# Side-chain replacements in a nanobody against a Leptospira anti-anti-sigma factor

The target is an anti-anti-sigma factor from an unclassified Leptospira, possibly one domain of it: MLVEFIQENDHLLISIMDDIMMDNSREFYIEFERIFVDERVSVKTLSLNFGEVRFMDSSGIGAIIKCTNKVKEEGINIIVFNLNKTLYSVFRLSGLQNILETLELDTFRERFPEFKPYLSKYND

The starting nanobody, numbered sequentially along its chain, is: QVQLVESGGGLVQVGGSLRLSCVVSGSSFIGPNMGWYRQAPGKRREMVADIITPDNIEYAGSVKGRFTISRDNAKKTSYLQMNNVKPEDTGVYYCRLKFLNEYWGQGTQVTVSS

In silico complex, binder last:
Amino acid sequence: MLVEFIQENDHLLISIMDDIMMDNSREFYIEFERIFVDERVSVKTLSLNFGEVRFMDSSGIGAIIKCTNKVKEEGINIIVFNLNKTLYSVFRLSGLQNILETLELDTFRERFPEFKPYLSKYND
Amino acid sequence: QVQLVESGGGLVQVGGSLRLSCVVSGSSFIGPNMGWYRQAPGKRREMVADIITPDNIEYAGSVKGRFTISRDNAKKTSYLQMNNVKPEDTGVYYCRLKFLNEYWGQGTQVTVSS
């Protein structure tokens, strides 16, 4: 699976579990959409964890744009967090940070402490 | 801390039924990646049933048609319905949740007696 998820109340947290590249971007999009069609109850906020992602190419960026546009059409807030330095640069150059709220890991954990137990992998 | 608590284990006669429950403590809603595993004495922990996605539920070959995994997201509970139990089903049963890490319960003993 390219994604894992957990939901607390109306806040869905999706972890992206691998790099998103030309060879898997369609599979990523399908798995992402399945969560919104089949799995969730009511969602007001979606948070995307990039902590397992090291790199994305243009196909991966396109998949993220497509997924997040669809989610925004549903009136759902989107937060991105845990970007490494490479991905941060990709988000800036592609303009994604202008349309998606981006948080540092520590800020995310302070704002949404209900997810702290599930993010212990990143404790340092 | 994420805690998973199994219950419903005990003695059951061959051919009988038993229902195991796993409650996820805290304020989490269970994701699709949850399952039941078991360990018999002297053996490795093995998968019994695993919900990978709602459309992809896997069972060990030895339990297909006899065991059913399900969940109630409102109660944050996973269930394993064990029907037509056999002596080889004896062991400690563990609940598992996968999100970034693996989270395991403490286990509940199931003993099948004739």

All structures and outcomes here are computed predictions, not measurements.

Round 1. The replacements are S27P, P54E and L100Y. Binder Ser27 rests on target Glu8, and Pro54 on Glu39. Binder Leu100 lies against target Ser15, Met17, Glu52 and Tyr122, with a backbone hydrogen bond to Glu4. The variant is predicted to perform far worse than the baseline, here the starting design. No reliable complex emerges. Repulsion between the new glutamate and target Glu39 is one possible cause.

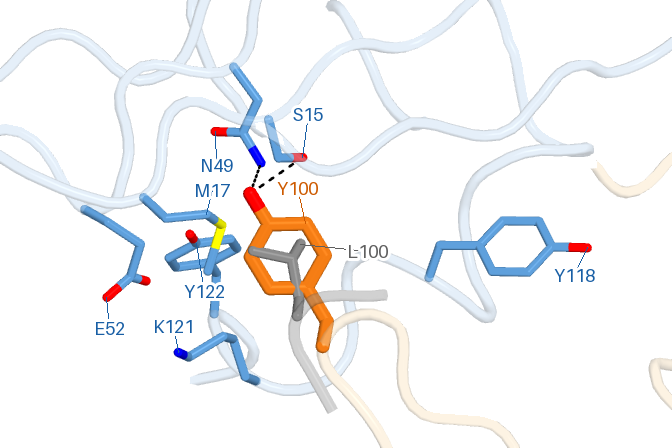
L100Y near target Ser15, Met17, Glu52 and Tyr122, with the old side chain gray, the new one orange and target residues blue. Only one of the repeated predictions is pictured each time, with dashes for its possible hydrogen bonds; a bond that most other predictions lack is treated as absent in the text.

Round 2. L97Q and L100M alter CDR3, where Leu97 grazes target Ile6 and Tyr118 and Leu100 sits as before. Predicted binding is lower. Gln97 finds no stable partner, while Met100 keeps the backbone bond but trades target Glu52 for Leu119 and Lys121. Binder Val2 and Tyr103 lose packing on target Pro117 and Tyr118, respectively, which may explain the decline.

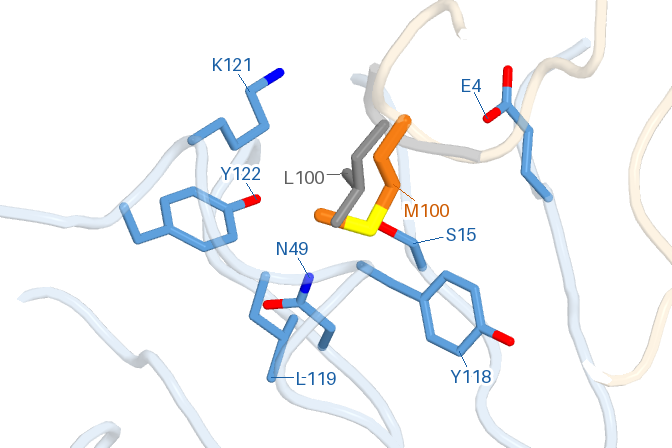
L100M near target Glu4, Ser15, Leu119, Lys121 and Tyr122.

Round 3. S27R and P32M change CDR1 residues that touch target Glu8 and Phe5, respectively. The variant is expected to bind far less strongly than the baseline. It has no dependable placement on the target, so contacts cannot explain the loss.

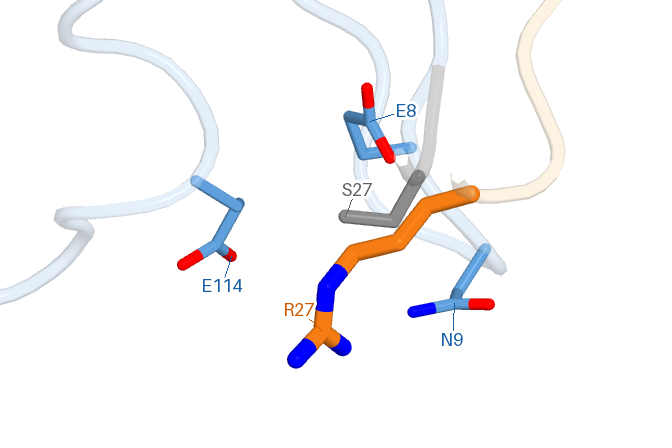
S27R near target Glu8, Asn9 and Glu114.

Round 4. G26P and S28T also fall in CDR1. Gly26 has no lasting contact, and Ser28 hydrogen-bonds through its backbone to target Glu8. The predicted effect is favorable, and this variant becomes the baseline. Pro26 meets target Pro117 and makes a backbone hydrogen bond to Tyr118. Thr28 bonds to target Glu8 and packs against it and Tyr118. Proline's ring and threonine's methyl group plausibly add nonpolar contact while stiffening the loop.

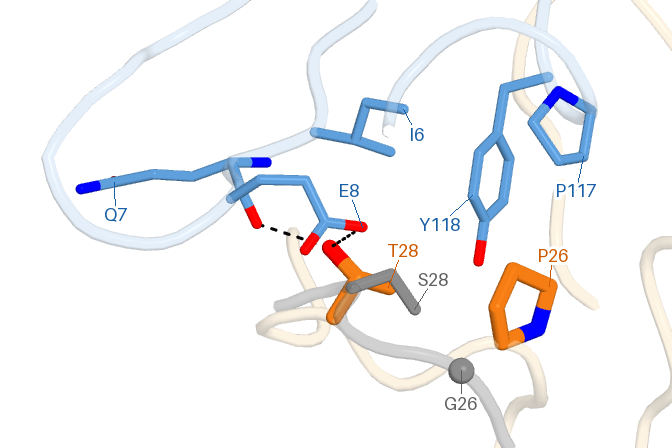
G26P and S28T near target Glu8, Pro117 and Tyr118.

Round 5. The replacements are T28S, P54L and N101L. Binder Thr28 engages target Glu8 and Tyr118, Pro54 now rests on Asp38, and Asn101 hydrogen-bonds to Ser120. The variant performs far worse than the baseline in the prediction, with no credible binding position. Leucine may suit these polar surroundings poorly, but no single replacement can be blamed.

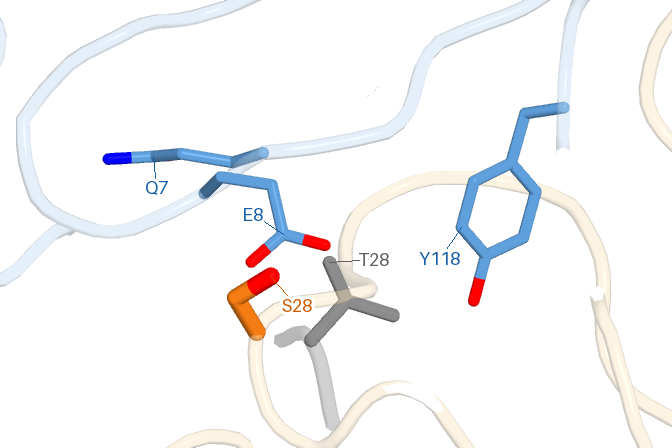
T28S near target Gln7, Glu8 and Tyr118, with the variant laid onto the earlier design's pose.

Round 6. T28S is paired with D55S. Thr28 sits against target Glu8 and Tyr118, and Asp55 in CDR2 forms a salt bridge with target Arg34. Computed binding is about steady, and the baseline stays. Ser28 retains only a backbone bond to target Glu8, while Ser55 hydrogen-bonds to target Asp38. Gains and losses may cancel, and T28S alone seems unlikely to explain round 5.

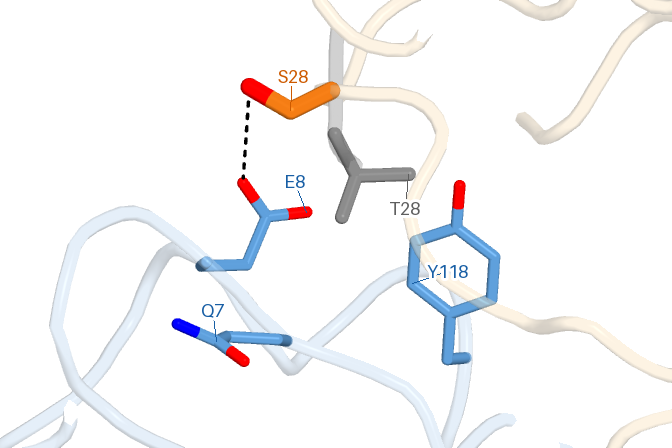
T28S near target Gln7, Glu8 and Tyr118.

Round 7. P32W and Y103G replace a proline that touches target Phe5 and a tyrosine that brushes target Pro117, Tyr118 and Ser120. The variant is predicted to bind less strongly than the baseline. Trp32 spreads over target Met1, Phe5, Ile35, Asp38 and Glu39, hydrogen-bonding to the last. However, Gly103 has no steady contact, and binder Lys98 loses its salt bridge to target Glu4. The larger CDR1 footprint apparently fails to repay the losses around CDR3.

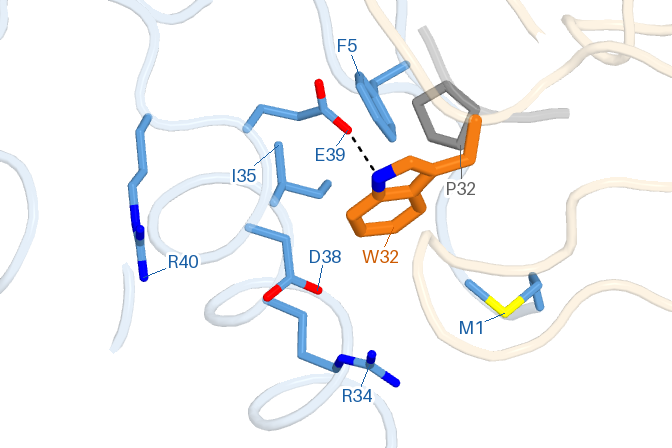
P32W near target Met1, Phe5, Ile35, Asp38 and Glu39.

Round 8. P26M, F29L and P32Y all lie in CDR1. Pro26 contacts target Pro117 and Tyr118, Phe29 packs and pairs backbones with target Gln7, and Pro32 touches target Phe5. The modelled effect is strongly detrimental. The nanobody shifts, bringing Met26 to target Glu73 and Tyr32 to target Glu74, while Leu29 loses steady contact. Removing both prolines may disturb the loop shape that fits the original site.

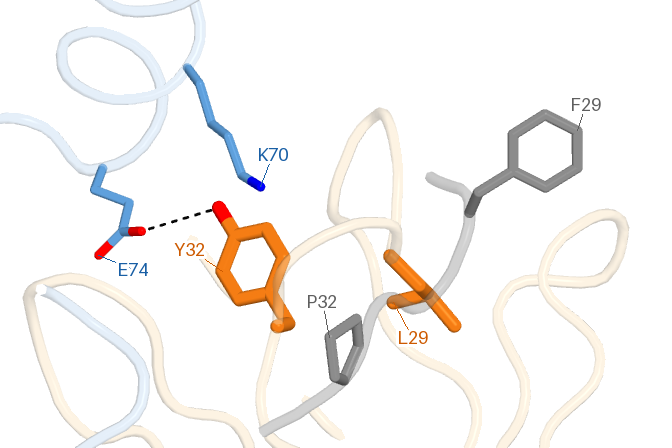
F29L and P32Y near target Lys70 and Glu74, with the old binder laid onto the new pose.

Round 9. T28S is combined with F99L. Thr28 contacts target Glu8 and Tyr118, while Phe99 in CDR3 nestles among target Glu4, Phe5, Ile6, Leu13, Ser15 and Tyr118. The variant is predicted to perform far worse than the baseline, and no convincing complex forms. Since T28S is tolerated in round 6, F99L is the likelier cause: leucine may not fill this largely hydrophobic patch as a flat aromatic ring does.

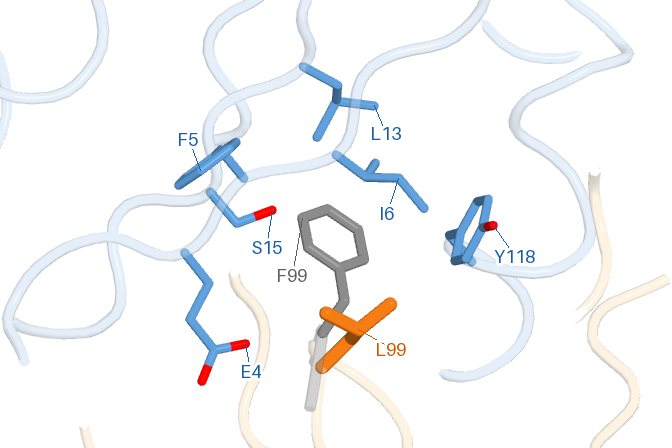
F99L near target Phe5, Ile6, Leu13 and Tyr118.

Round 10. The replacements are S27N, T28Y and D55Y. Binder Ser27 skims target Glu8, Thr28 contacts Glu8 and Tyr118, and Asp55 pairs with Arg34. Predicted binding is essentially unchanged, so the baseline stands. Asn27 and Tyr28 touch the target only lightly, and Tyr55 leans on target Asp38. Neither the Thr28 hydrogen bond nor the Asp55 salt bridge appears indispensable.

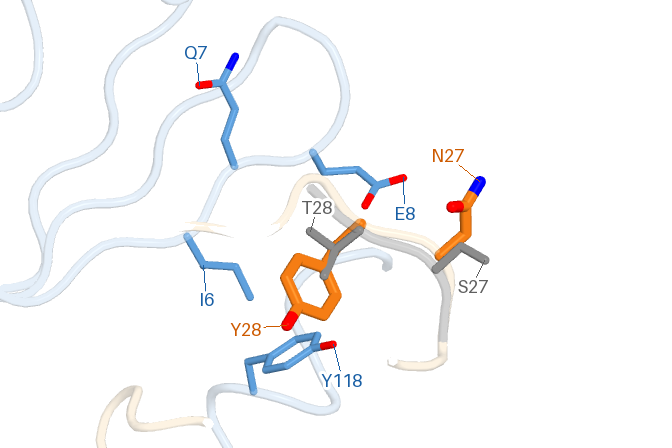
S27N and T28Y near target Gln7, Glu8 and Tyr118.

Round 11. L100V and Y103W alter the leucine lying on target Ser15, Met17, Glu52 and Tyr122 and the tyrosine lightly touching Pro117, Tyr118 and Ser120. The variant is expected to bind about as strongly as the baseline and is not adopted. Val100 keeps the backbone bond to target Glu4 and contacts Lys121 and Tyr122. Trp103 settles against target Tyr118, perhaps offsetting valine's shorter reach.

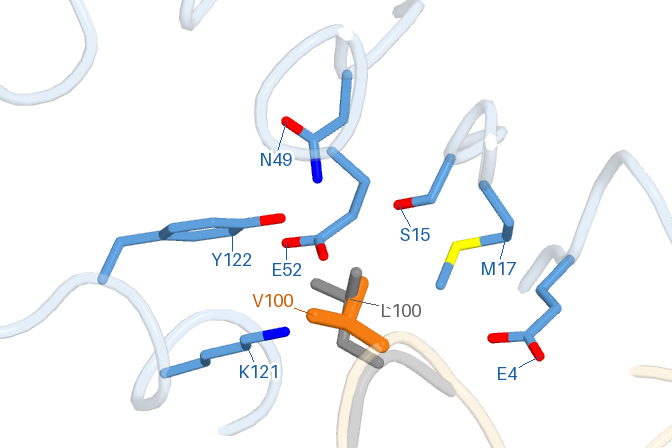
L100V near target Glu4, Met17, Lys121 and Tyr122.

Round 12. N33Q changes a residue with only glancing contact to target Glu4 and Phe5, and F99S changes the ring seated by target Ile6, Leu13 and Tyr118. The predicted effect is strongly detrimental, leaving no trustworthy pose. A small polar serine would leave that hydrophobic patch uncovered, consistent with round 9, although N33Q may contribute.

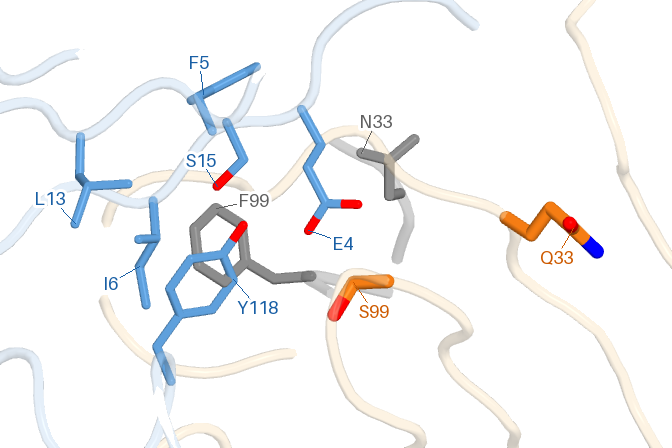
N33Q and F99S near target Glu4, Phe5, Ile6, Leu13 and Tyr118.

Round 13. N33R and P54R replace the asparagine near target Glu4 and Phe5 and the proline on target Asp38. The variant is predicted to perform better than the baseline and takes its place. Arg33 has no persistent contact. Arg54 hydrogen-bonds to the backbone of target Asp38, lies against Glu39 and bonds to it through its own backbone. Binder Ile30 also gains backbone pairing with target Gln7. Positive charge probably suits this acidic surface, though the two arginines are not tested separately.

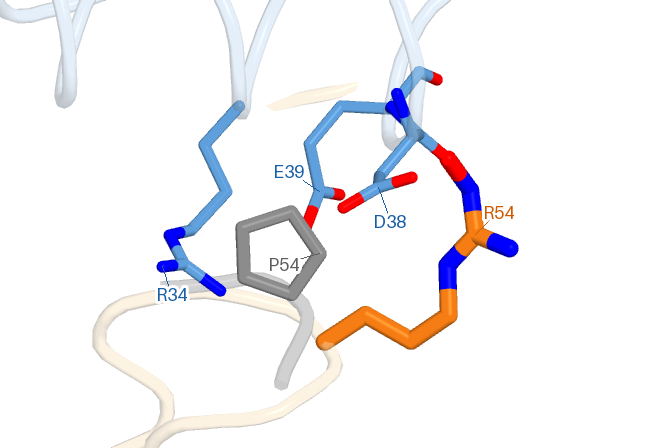
P54R near target Arg34, Asp38 and Glu39.

Round 14. The replacements are I30A, G31E and I52R. Binder Ile30 contacts target Gln7 and Val41, Gly31 grazes Phe5, and Ile52 rests on Met1. Computed binding is much lower. Ala30 still touches target Gln7 but loses the backbone pairing and Val41. Arg52 reaches the backbone of target Val3 and forms a salt bridge with the binder's own Glu31, which sits close to target Glu39. Repulsion between these glutamates and the weaker hold at position 30 are both plausible causes.

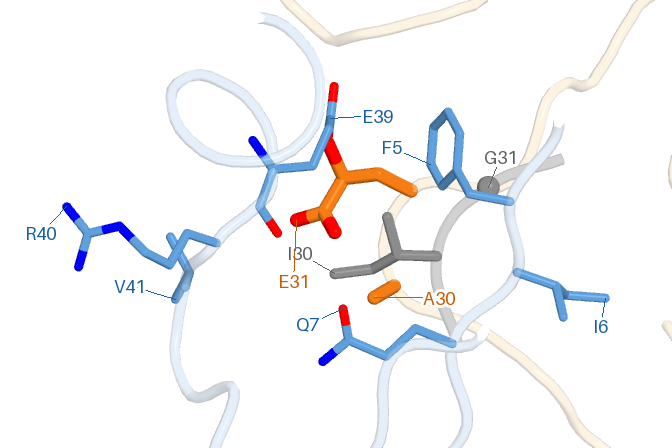
I30A and G31E near target Phe5, Gln7, Glu39 and Val41.

Round 15. F29V, P32A and D55S come together. Binder Phe29 pairs backbones with target Gln7, Pro32 now touches Ile6, and Asp55 lies near the like-charged Asp38. The variant is predicted to bind more strongly and becomes the baseline. Val29 packs against target Ile6 and Tyr118 and bonds through its backbone to Glu8, Ala32 keeps Ile6, and binder Gly31 gains backbone pairing with Gln7. Binder Ser55 and Thr53 both hydrogen-bond to target Asp38. CDR1 may now follow the target strand more closely while CDR2 sheds a repulsion. D55S brings no net gain in round 6, so any benefit from it may depend on context.

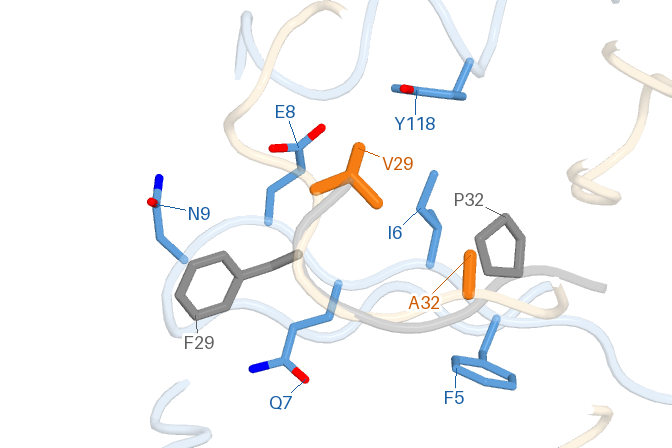
F29V and P32A near target Ile6, Gln7, Glu8 and Tyr118.

Round 16. The replacements are P26G, G31R and N101G. Binder Pro26 now only brushes target Pro117 and Tyr118, Gly31 pairs with the Gln7 backbone, and Asn101 bonds to Ser120. The predicted effect is about neutral, and the baseline is retained. Arg31 keeps the pairing, contacts target Phe5, Gln7 and Val41, and forms a salt bridge with Glu39. Neither new glycine holds a contact, which may cancel those gains.

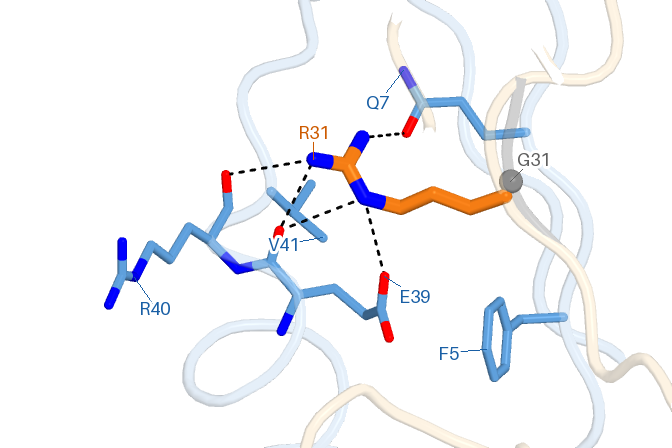
G31R near target Phe5, Gln7, Glu39 and Val41.

The best design is that of round 15, predicted to bind far better than the start. It carries G26P, S28T, F29V, P32A, N33R, P54R and D55S: QVQLVESGGGLVQVGGSLRLSCVVSPSTVIGARMGWYRQAPGKRREMVADIITRSNIEYAGSVKGRFTISRDNAKKTSYLQMNNVKPEDTGVYYCRLKFLNEYWGQGTQVTVSS

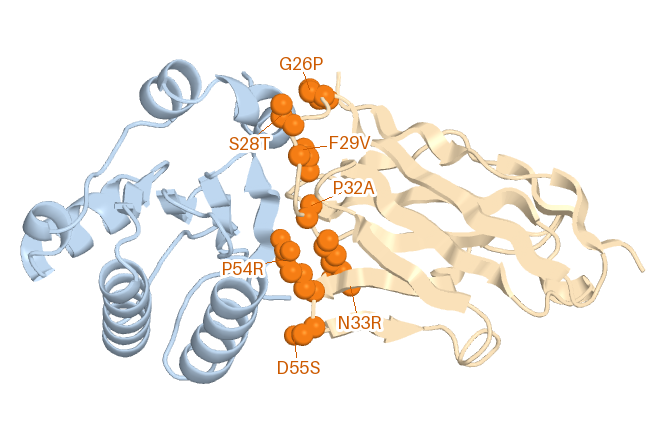
The final complex, with the target pale blue, the binder pale orange and side chains that differ from the start as orange spheres.

The predictions favor a binder that holds three parts of this target. In CDR3, they favor the aromatic Phe99 against target Ile6, Leu13 and Tyr118, as both variants with a smaller residue there lose their pose. Beside it, Lys98 supplies a positive charge for target Glu4, and position 100 accepts leucine or valine, bonding to Glu4 through its backbone. Variants with an aromatic residue at 103, next to target Tyr118, fare better than the one with glycine.

In CDR1, the predictions favor backbone hydrogen bonds along target Gln7 and Glu8, with the branched Thr28, Val29 and Ile30 and a compact residue at 32. Every variant with methionine, tryptophan or tyrosine at 32 scores lower, though each carries other changes.

At target Asp38 and Glu39, the predictions favor hydrogen-bond donors and positive charge, supplied by binder Thr53, Arg54, Ser55 and framework Arg71. They argue against glutamate at binder positions 31 and 54, and against adding bulk in one loop at the cost of contacts in another.